Editing a minibinder against a BlaI/MecI/CopY family regulator

The starting design is a 63-residue minibinder that lays a short strand alongside a strand of its target, with two helices resting on the neighbouring surface. The target is a BlaI/MecI/CopY family transcriptional regulator from Bacillota, possibly a single domain of it.

Target sequence: MKFSKLTKRESEIMSILWNTDSEMSAIDIMNASDGISLNTIQQTLQKLLKLNFIHISGVGMHKKSLTRLFRPSVDEADYISAFISKSAFAKLASNFIKQVNNEEALEELSELIVRKREELKD

Starting binder: MLSEEEIRRRAERLGEEIIRSFLESPGGEGTIDIDDIDFSKLDLSPDEQELIRDWIREYLASQ

The binder's Ile32 and Ile34 pair backbone to backbone with target Leu66 and Lys64. Its helices gather Ile19, Phe22, Leu23 and Leu60 around target Val59, while the loop before its strand hydrogen-bonds to target Arg68. Every structure and effect on binding here is computed, not measured.

1. Does changing binder leucine 23 to lysine disrupt association with the target? No, predicted association is greatly promoted. Leucine rests on target Gly58 and Val59, and lysine extends that contact to Ile56 and Ser57, plausibly through its longer reach. Binder Asp35 also gains a salt bridge to target Lys64, though some packing on target Leu66 is lost. This design becomes the current lead.

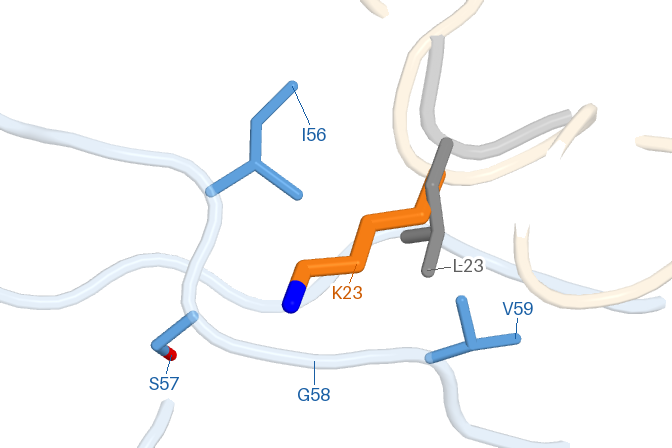
Leucine 23 (old, gray) to lysine (new, orange), with target Ile56, Ser57, Gly58 and Val59 in blue. Only one of the repeated predictions is pictured each time, with dashes for its possible hydrogen bonds; some don't hold up in repeat predictions, and the text doesn't count them.

2. Does a design with lysine 23 to valine, glycine 28 to phenylalanine, glutamate 29 to aspartate and leucine 60 to glutamate bind more tightly than the current lead? No, it is predicted to bind far less tightly. It cannot be placed reliably on the target. Losing lysine's reach or putting a charge against target Val59 and Met61 could be responsible, but the edits cannot be separated.

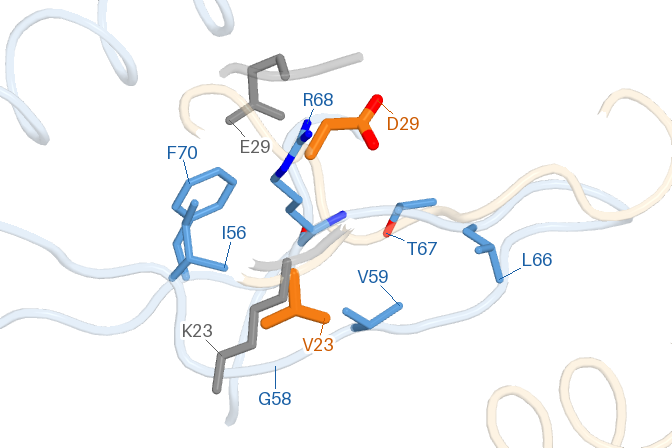
Lysine 23 to valine and glutamate 29 to aspartate, laid onto the earlier pose near target Val59 and Arg68.

3. Does lysine 23 to aspartate leave binding intact? No, it severely impairs predicted binding, and no dependable bound arrangement emerges. A short, negative side chain seems a poor replacement for a long, positive one along target Ile56 to Val59.

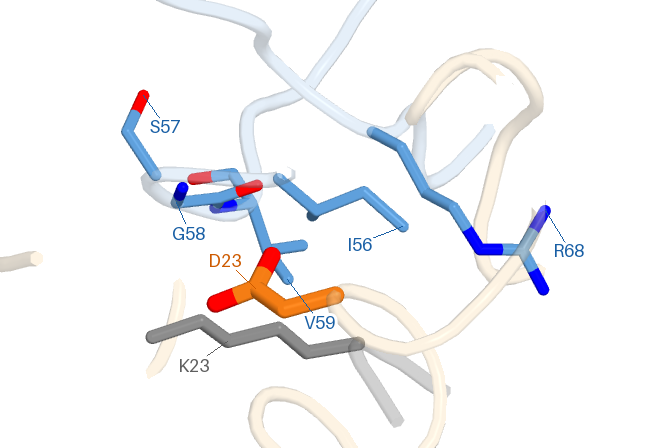
Lysine 23 to aspartate, laid onto the earlier pose beside target Ile56 to Val59 and Arg68.

4. Does isoleucine 19 to valine disrupt association? No, modelled association is about the same. Both branched hydrophobic side chains sit against target Val59, so the extra carbon appears dispensable. The current lead keeps isoleucine.

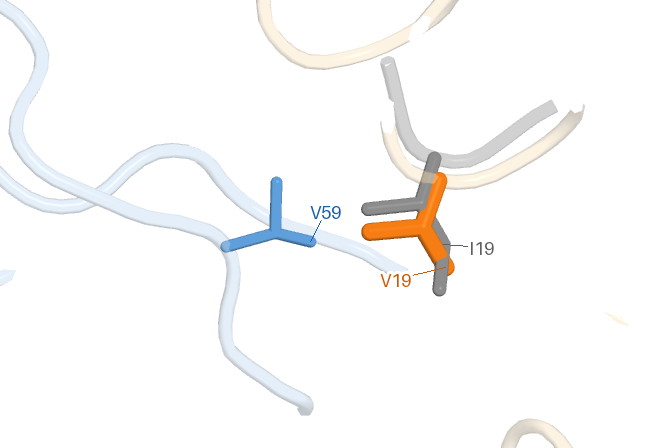
Isoleucine 19 to valine beside target Val59.

5. Does the glycine 30 to aspartate design bind more tightly than the current lead? Yes, it is predicted to, and the edit is kept. Glycine offers only a backbone hydrogen bond to target Arg68. Aspartate pairs with that residue's backbone and also hydrogen-bonds to target Gln46 and Thr67, probably anchoring the loop against this polar patch.

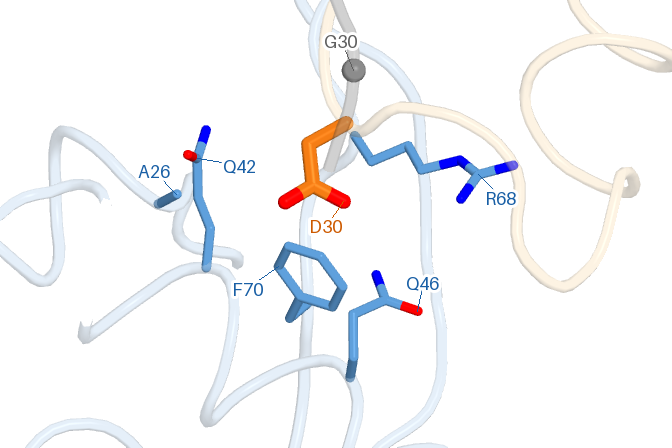
Glycine 30 to aspartate among target Gln42, Gln46, Arg68 and Phe70.

6. Do threonine 31 to isoleucine and isoleucine 34 to leucine leave binding intact? Yes, and they improve predicted binding, so both carry forward. Binder Ile31 keeps threonine's contact with target Thr67 and adds a hydrophobic partner, target Ile27. Binder Leu34 preserves the contacts with target Lys64 and Leu66. The added packing may outweigh the loss of binder Asp35's salt bridge, but neither edit is tested alone.

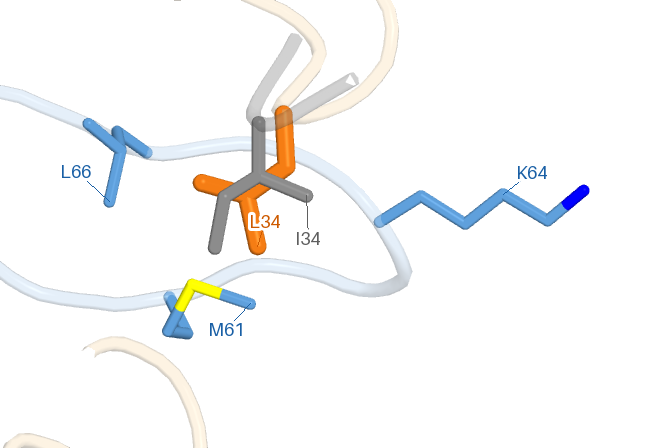
Isoleucine 34 to leucine with target Met61, Lys64 and Leu66.

7. Does arginine 57 to tyrosine disrupt association? No, computed association is essentially unaffected. Tyrosine settles against target Met61, which arginine only grazes, but the extra contact brings no clear benefit and is not kept.

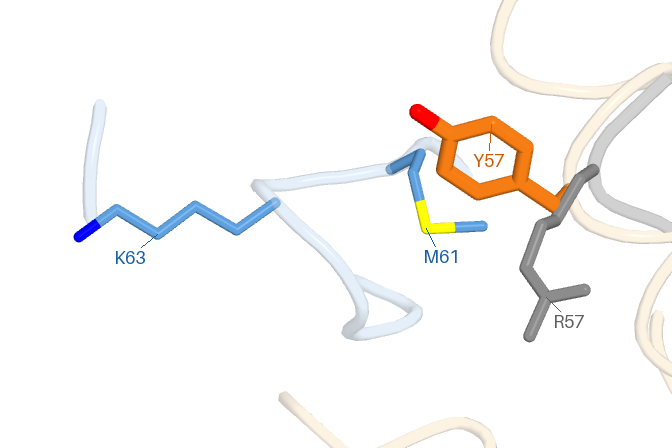
Arginine 57 to tyrosine near target Met61 and Lys63.

8. Does the serine 25 to glutamate design bind more tightly than the current lead? No, about as tightly in the prediction, so serine stays. Either residue bonds to target Arg68 through the backbone, which may explain why the side chain matters little.

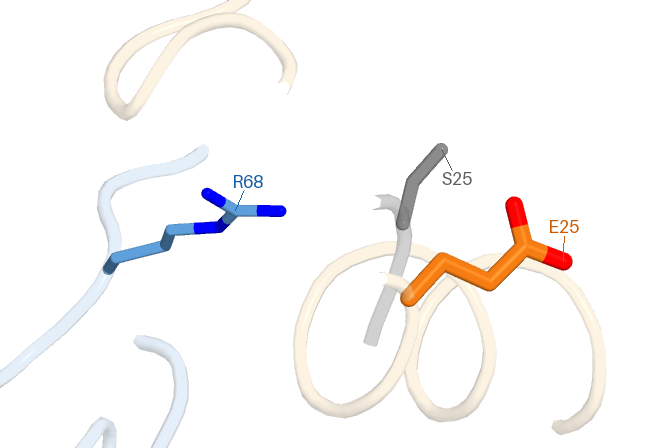
Serine 25 to glutamate beside target Arg68.

9. Do lysine 23 to phenylalanine and aspartate 30 to glycine leave binding intact? No, they sharply impair predicted binding. Phenylalanine covers much the same stretch as lysine, but glycine gives up aspartate's hydrogen bond to target Gln46 and its backbone pairing and salt bridge with target Arg68. Undoing that earlier gain probably contributes, although the ring may cost something too.

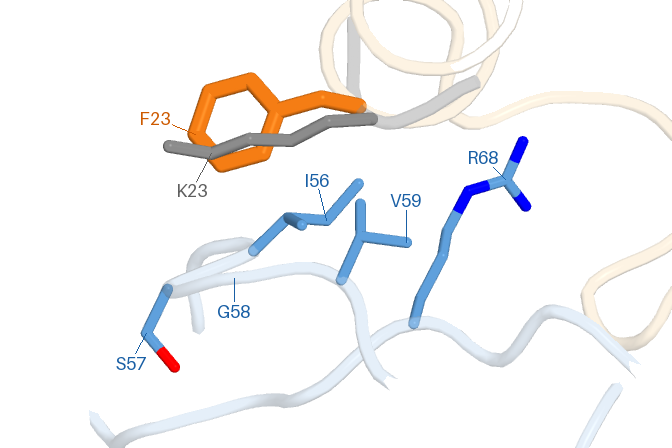
Lysine 23 to phenylalanine with target Ile56 to Val59 and Arg68.

10. Do leucine 14 to valine and glutamate 29 to proline disrupt association? No, predicted association hardly moves, and the current lead stands. Before and after, binder position 14 has no lasting contact with the target, and position 29 only brushes target Arg68.

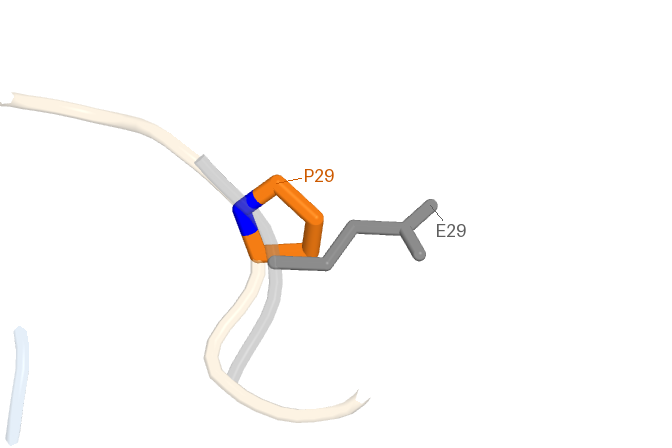
Glutamate 29 to proline, with no target residue close enough to draw.

11. Does the aspartate 30 to tryptophan design bind more tightly than the current lead? No, it is expected to bind far less tightly. The ring reaches target Gln42, Leu45, Gln46, Leu49 and Phe70, but aspartate's polar side-chain bonds vanish, and the binder's strand loses packing on target Thr67 and Leu66. The bulk may be unseating that strand.

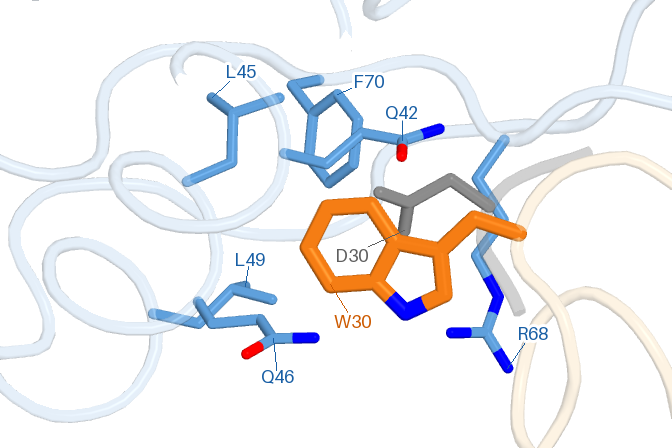
Aspartate 30 to tryptophan among target Gln42, Leu45, Gln46, Leu49, Arg68 and Phe70.

12. Does arginine 57 to glutamate leave binding intact? Yes, predicted binding is essentially untouched, so the current lead is unchanged. Reversing the charge replaces a glancing contact with target Met61 with a salt bridge to target Lys64. Such pairs often gain little when water competes for them, which may apply here.

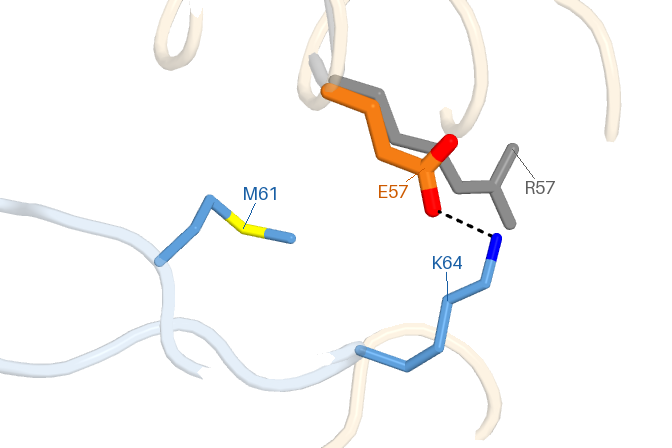
Arginine 57 to glutamate with target Met61 and Lys64.

13. Do serine 21 to glutamine, glutamate 29 to proline, isoleucine 32 to leucine and arginine 57 to glutamate disrupt association? No, predicted association is promoted, and this design becomes the current lead. Binder Pro29 gains a backbone hydrogen bond to target Arg68, and binder Glu57 meets target Met61 and forms a salt bridge with target Lys64. The binder's Leu32 preserves the strand pairing, its Gln21 makes no steady contact, and its Asp30 switches from target Gln46 to Gln42. The proline and glutamate edits gave no clear gain earlier, so the benefit may come from the other edits or from the combination.

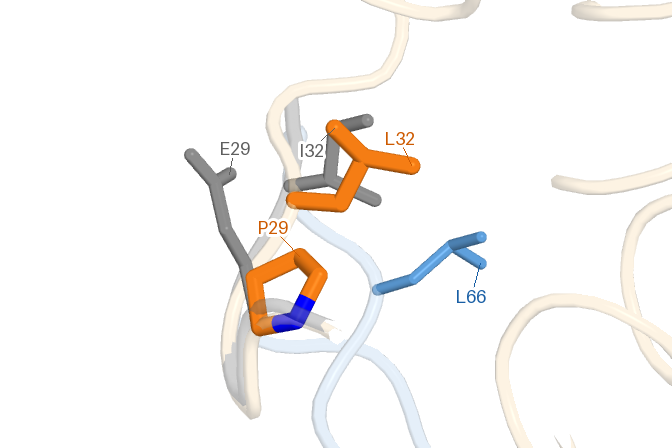
Isoleucine 32 to leucine and glutamate 29 to proline, with target Leu66.

14. Does a design with glutamate 5 to threonine, aspartate 30 to asparagine, aspartate 33 to proline and glutamate 57 to isoleucine bind more tightly than the current lead? No, it is modelled to bind about as tightly, and is not kept. Binder Asn30 retains the backbone pairing with target Arg68, hinting that charge is not essential there. The hydrogen bond to target Gln42 and salt bridge to target Lys64 disappear, while binder Ile31 gains contact with target Leu38. Binder positions 5 and 33 remain peripheral.

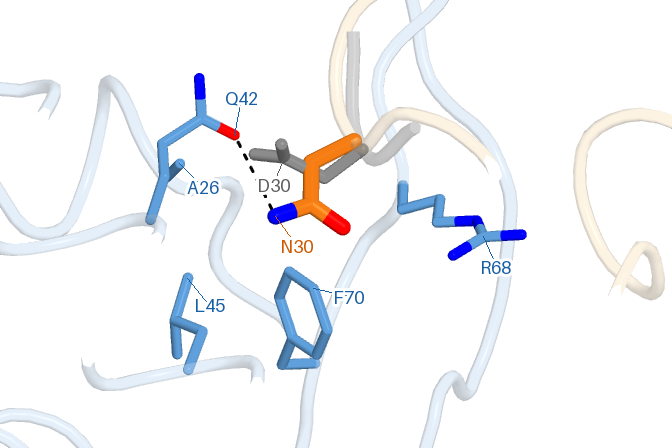
Aspartate 30 to asparagine near target Gln42, Arg68 and Phe70.

15. Does lysine 23 to tyrosine leave binding intact? No, it impairs predicted binding. Tyrosine keeps lysine's partners, adds target Ser57 and hydrogen-bonds to the backbone of target Ile56, so the contacts do not explain the loss. Lysine's flexibility or positive charge may matter.

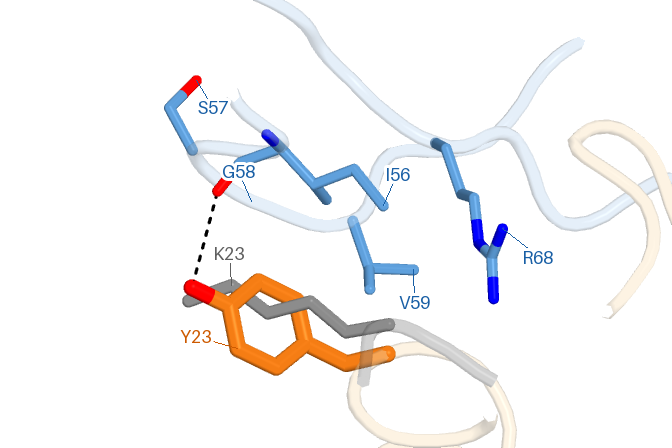
Lysine 23 to tyrosine with target Ile56 to Val59 and Arg68.

16. Do serine 25 to alanine and aspartate 33 to proline disrupt association? No, computed association is much the same. Alanine retains the backbone bond to target Arg68, and proline, like aspartate, only skims target Lys64 and Ser65. Neither is carried forward.

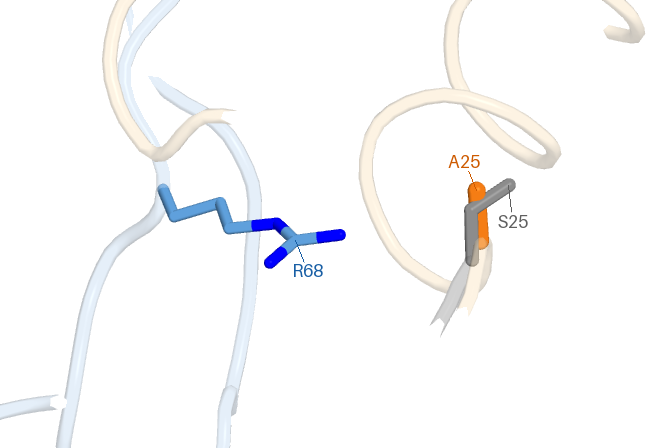
Serine 25 to alanine beside target Arg68.

17. Does a design with phenylalanine 22 to leucine and leucine 60 to valine bind more tightly than the current lead? No, far less tightly by prediction. Binder Leu22 lacks the ring's contact with target Thr67, while binder Val60 still reaches target Val59 and Met61. Binder Asp30 also loses its hold on target Gln42. Smaller side chains may fill this surface less well, though neither edit can be blamed alone.

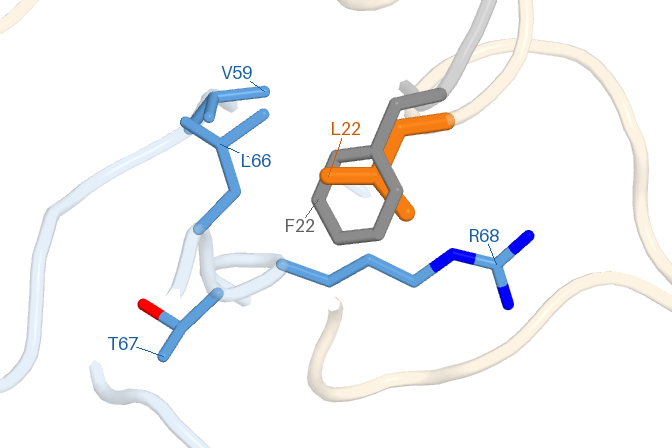
Phenylalanine 22 to leucine with target Val59, Leu66, Thr67 and Arg68.

18. Does aspartate 33 to proline alone leave binding intact? Yes, predicted binding is essentially unchanged, and aspartate stays. Proline often disrupts strands, but here the neighbouring binder residues 32 and 34 supply the backbone bonds to the target, which probably explains the tolerance.

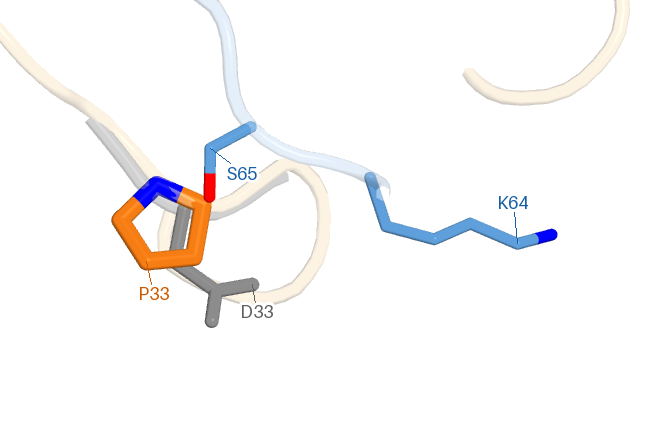
Aspartate 33 to proline near target Lys64 and Ser65.

19. Do serine 25 to alanine and isoleucine 56 to methionine in the binder disrupt association? No, modelled association is about equal, and neither edit is kept. The backbone bond to target Arg68 again survives, and methionine, like isoleucine, makes only faint contact with target Met61.

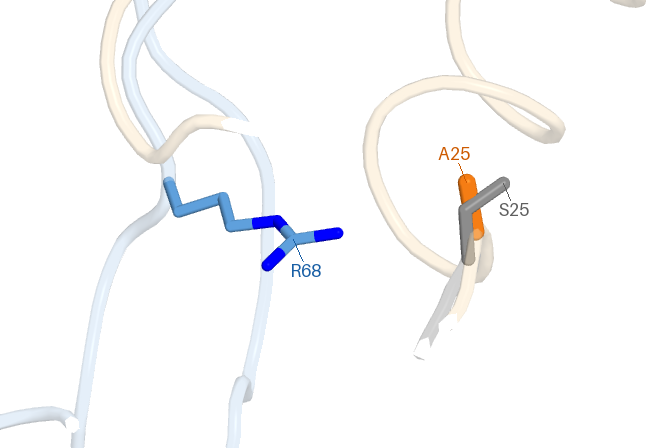
Serine 25 to alanine with target Arg68.

The best design overall is design 13, predicted to bind far better than the start. It carries Gln21, Lys23, Pro29, Asp30, Ile31, Leu32, Leu34 and Glu57.

Final binder: MLSEEEIRRRAERLGEEIIRQFKESPGGPDILDLDDIDFSKLDLSPDEQELIRDWIEEYLASQ

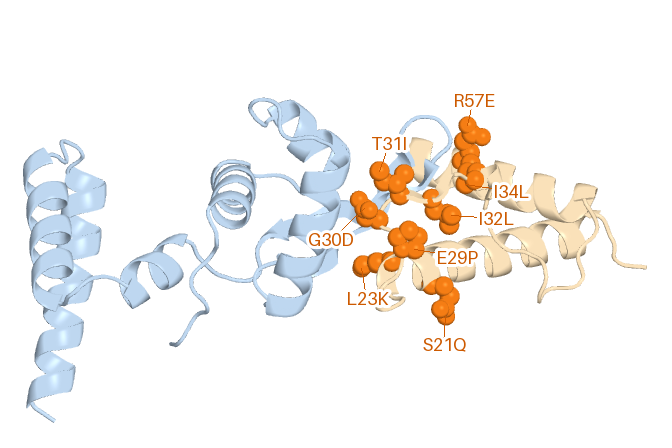
The final complex, with the target pale blue, the binder pale orange and side chains that differ from the start as orange spheres.

The predictions favor a binder that pairs its backbone with target Lys64, Leu66 and Arg68 through positions 34, 32 and 30. Hydrophobic side chains surround that pairing: binder Ile31 meets target Ile27, binder Leu32 and Leu34 cover target Leu66, and binder Ile19, Phe22 and Leu60 enclose target Val59. The clearest preferences are a long, flexible lysine at binder position 23 and a small polar residue, with aspartate best supported, at 30. Binder positions 25, 29, 33 and 57 tolerate varied chemistry.

The predictions argue against aspartate or an aromatic ring at 23, glycine or tryptophan at 30, and shrinking 22 and 60 together. At 23 and 30, a ring that touches more of the target still gives weaker predicted binding.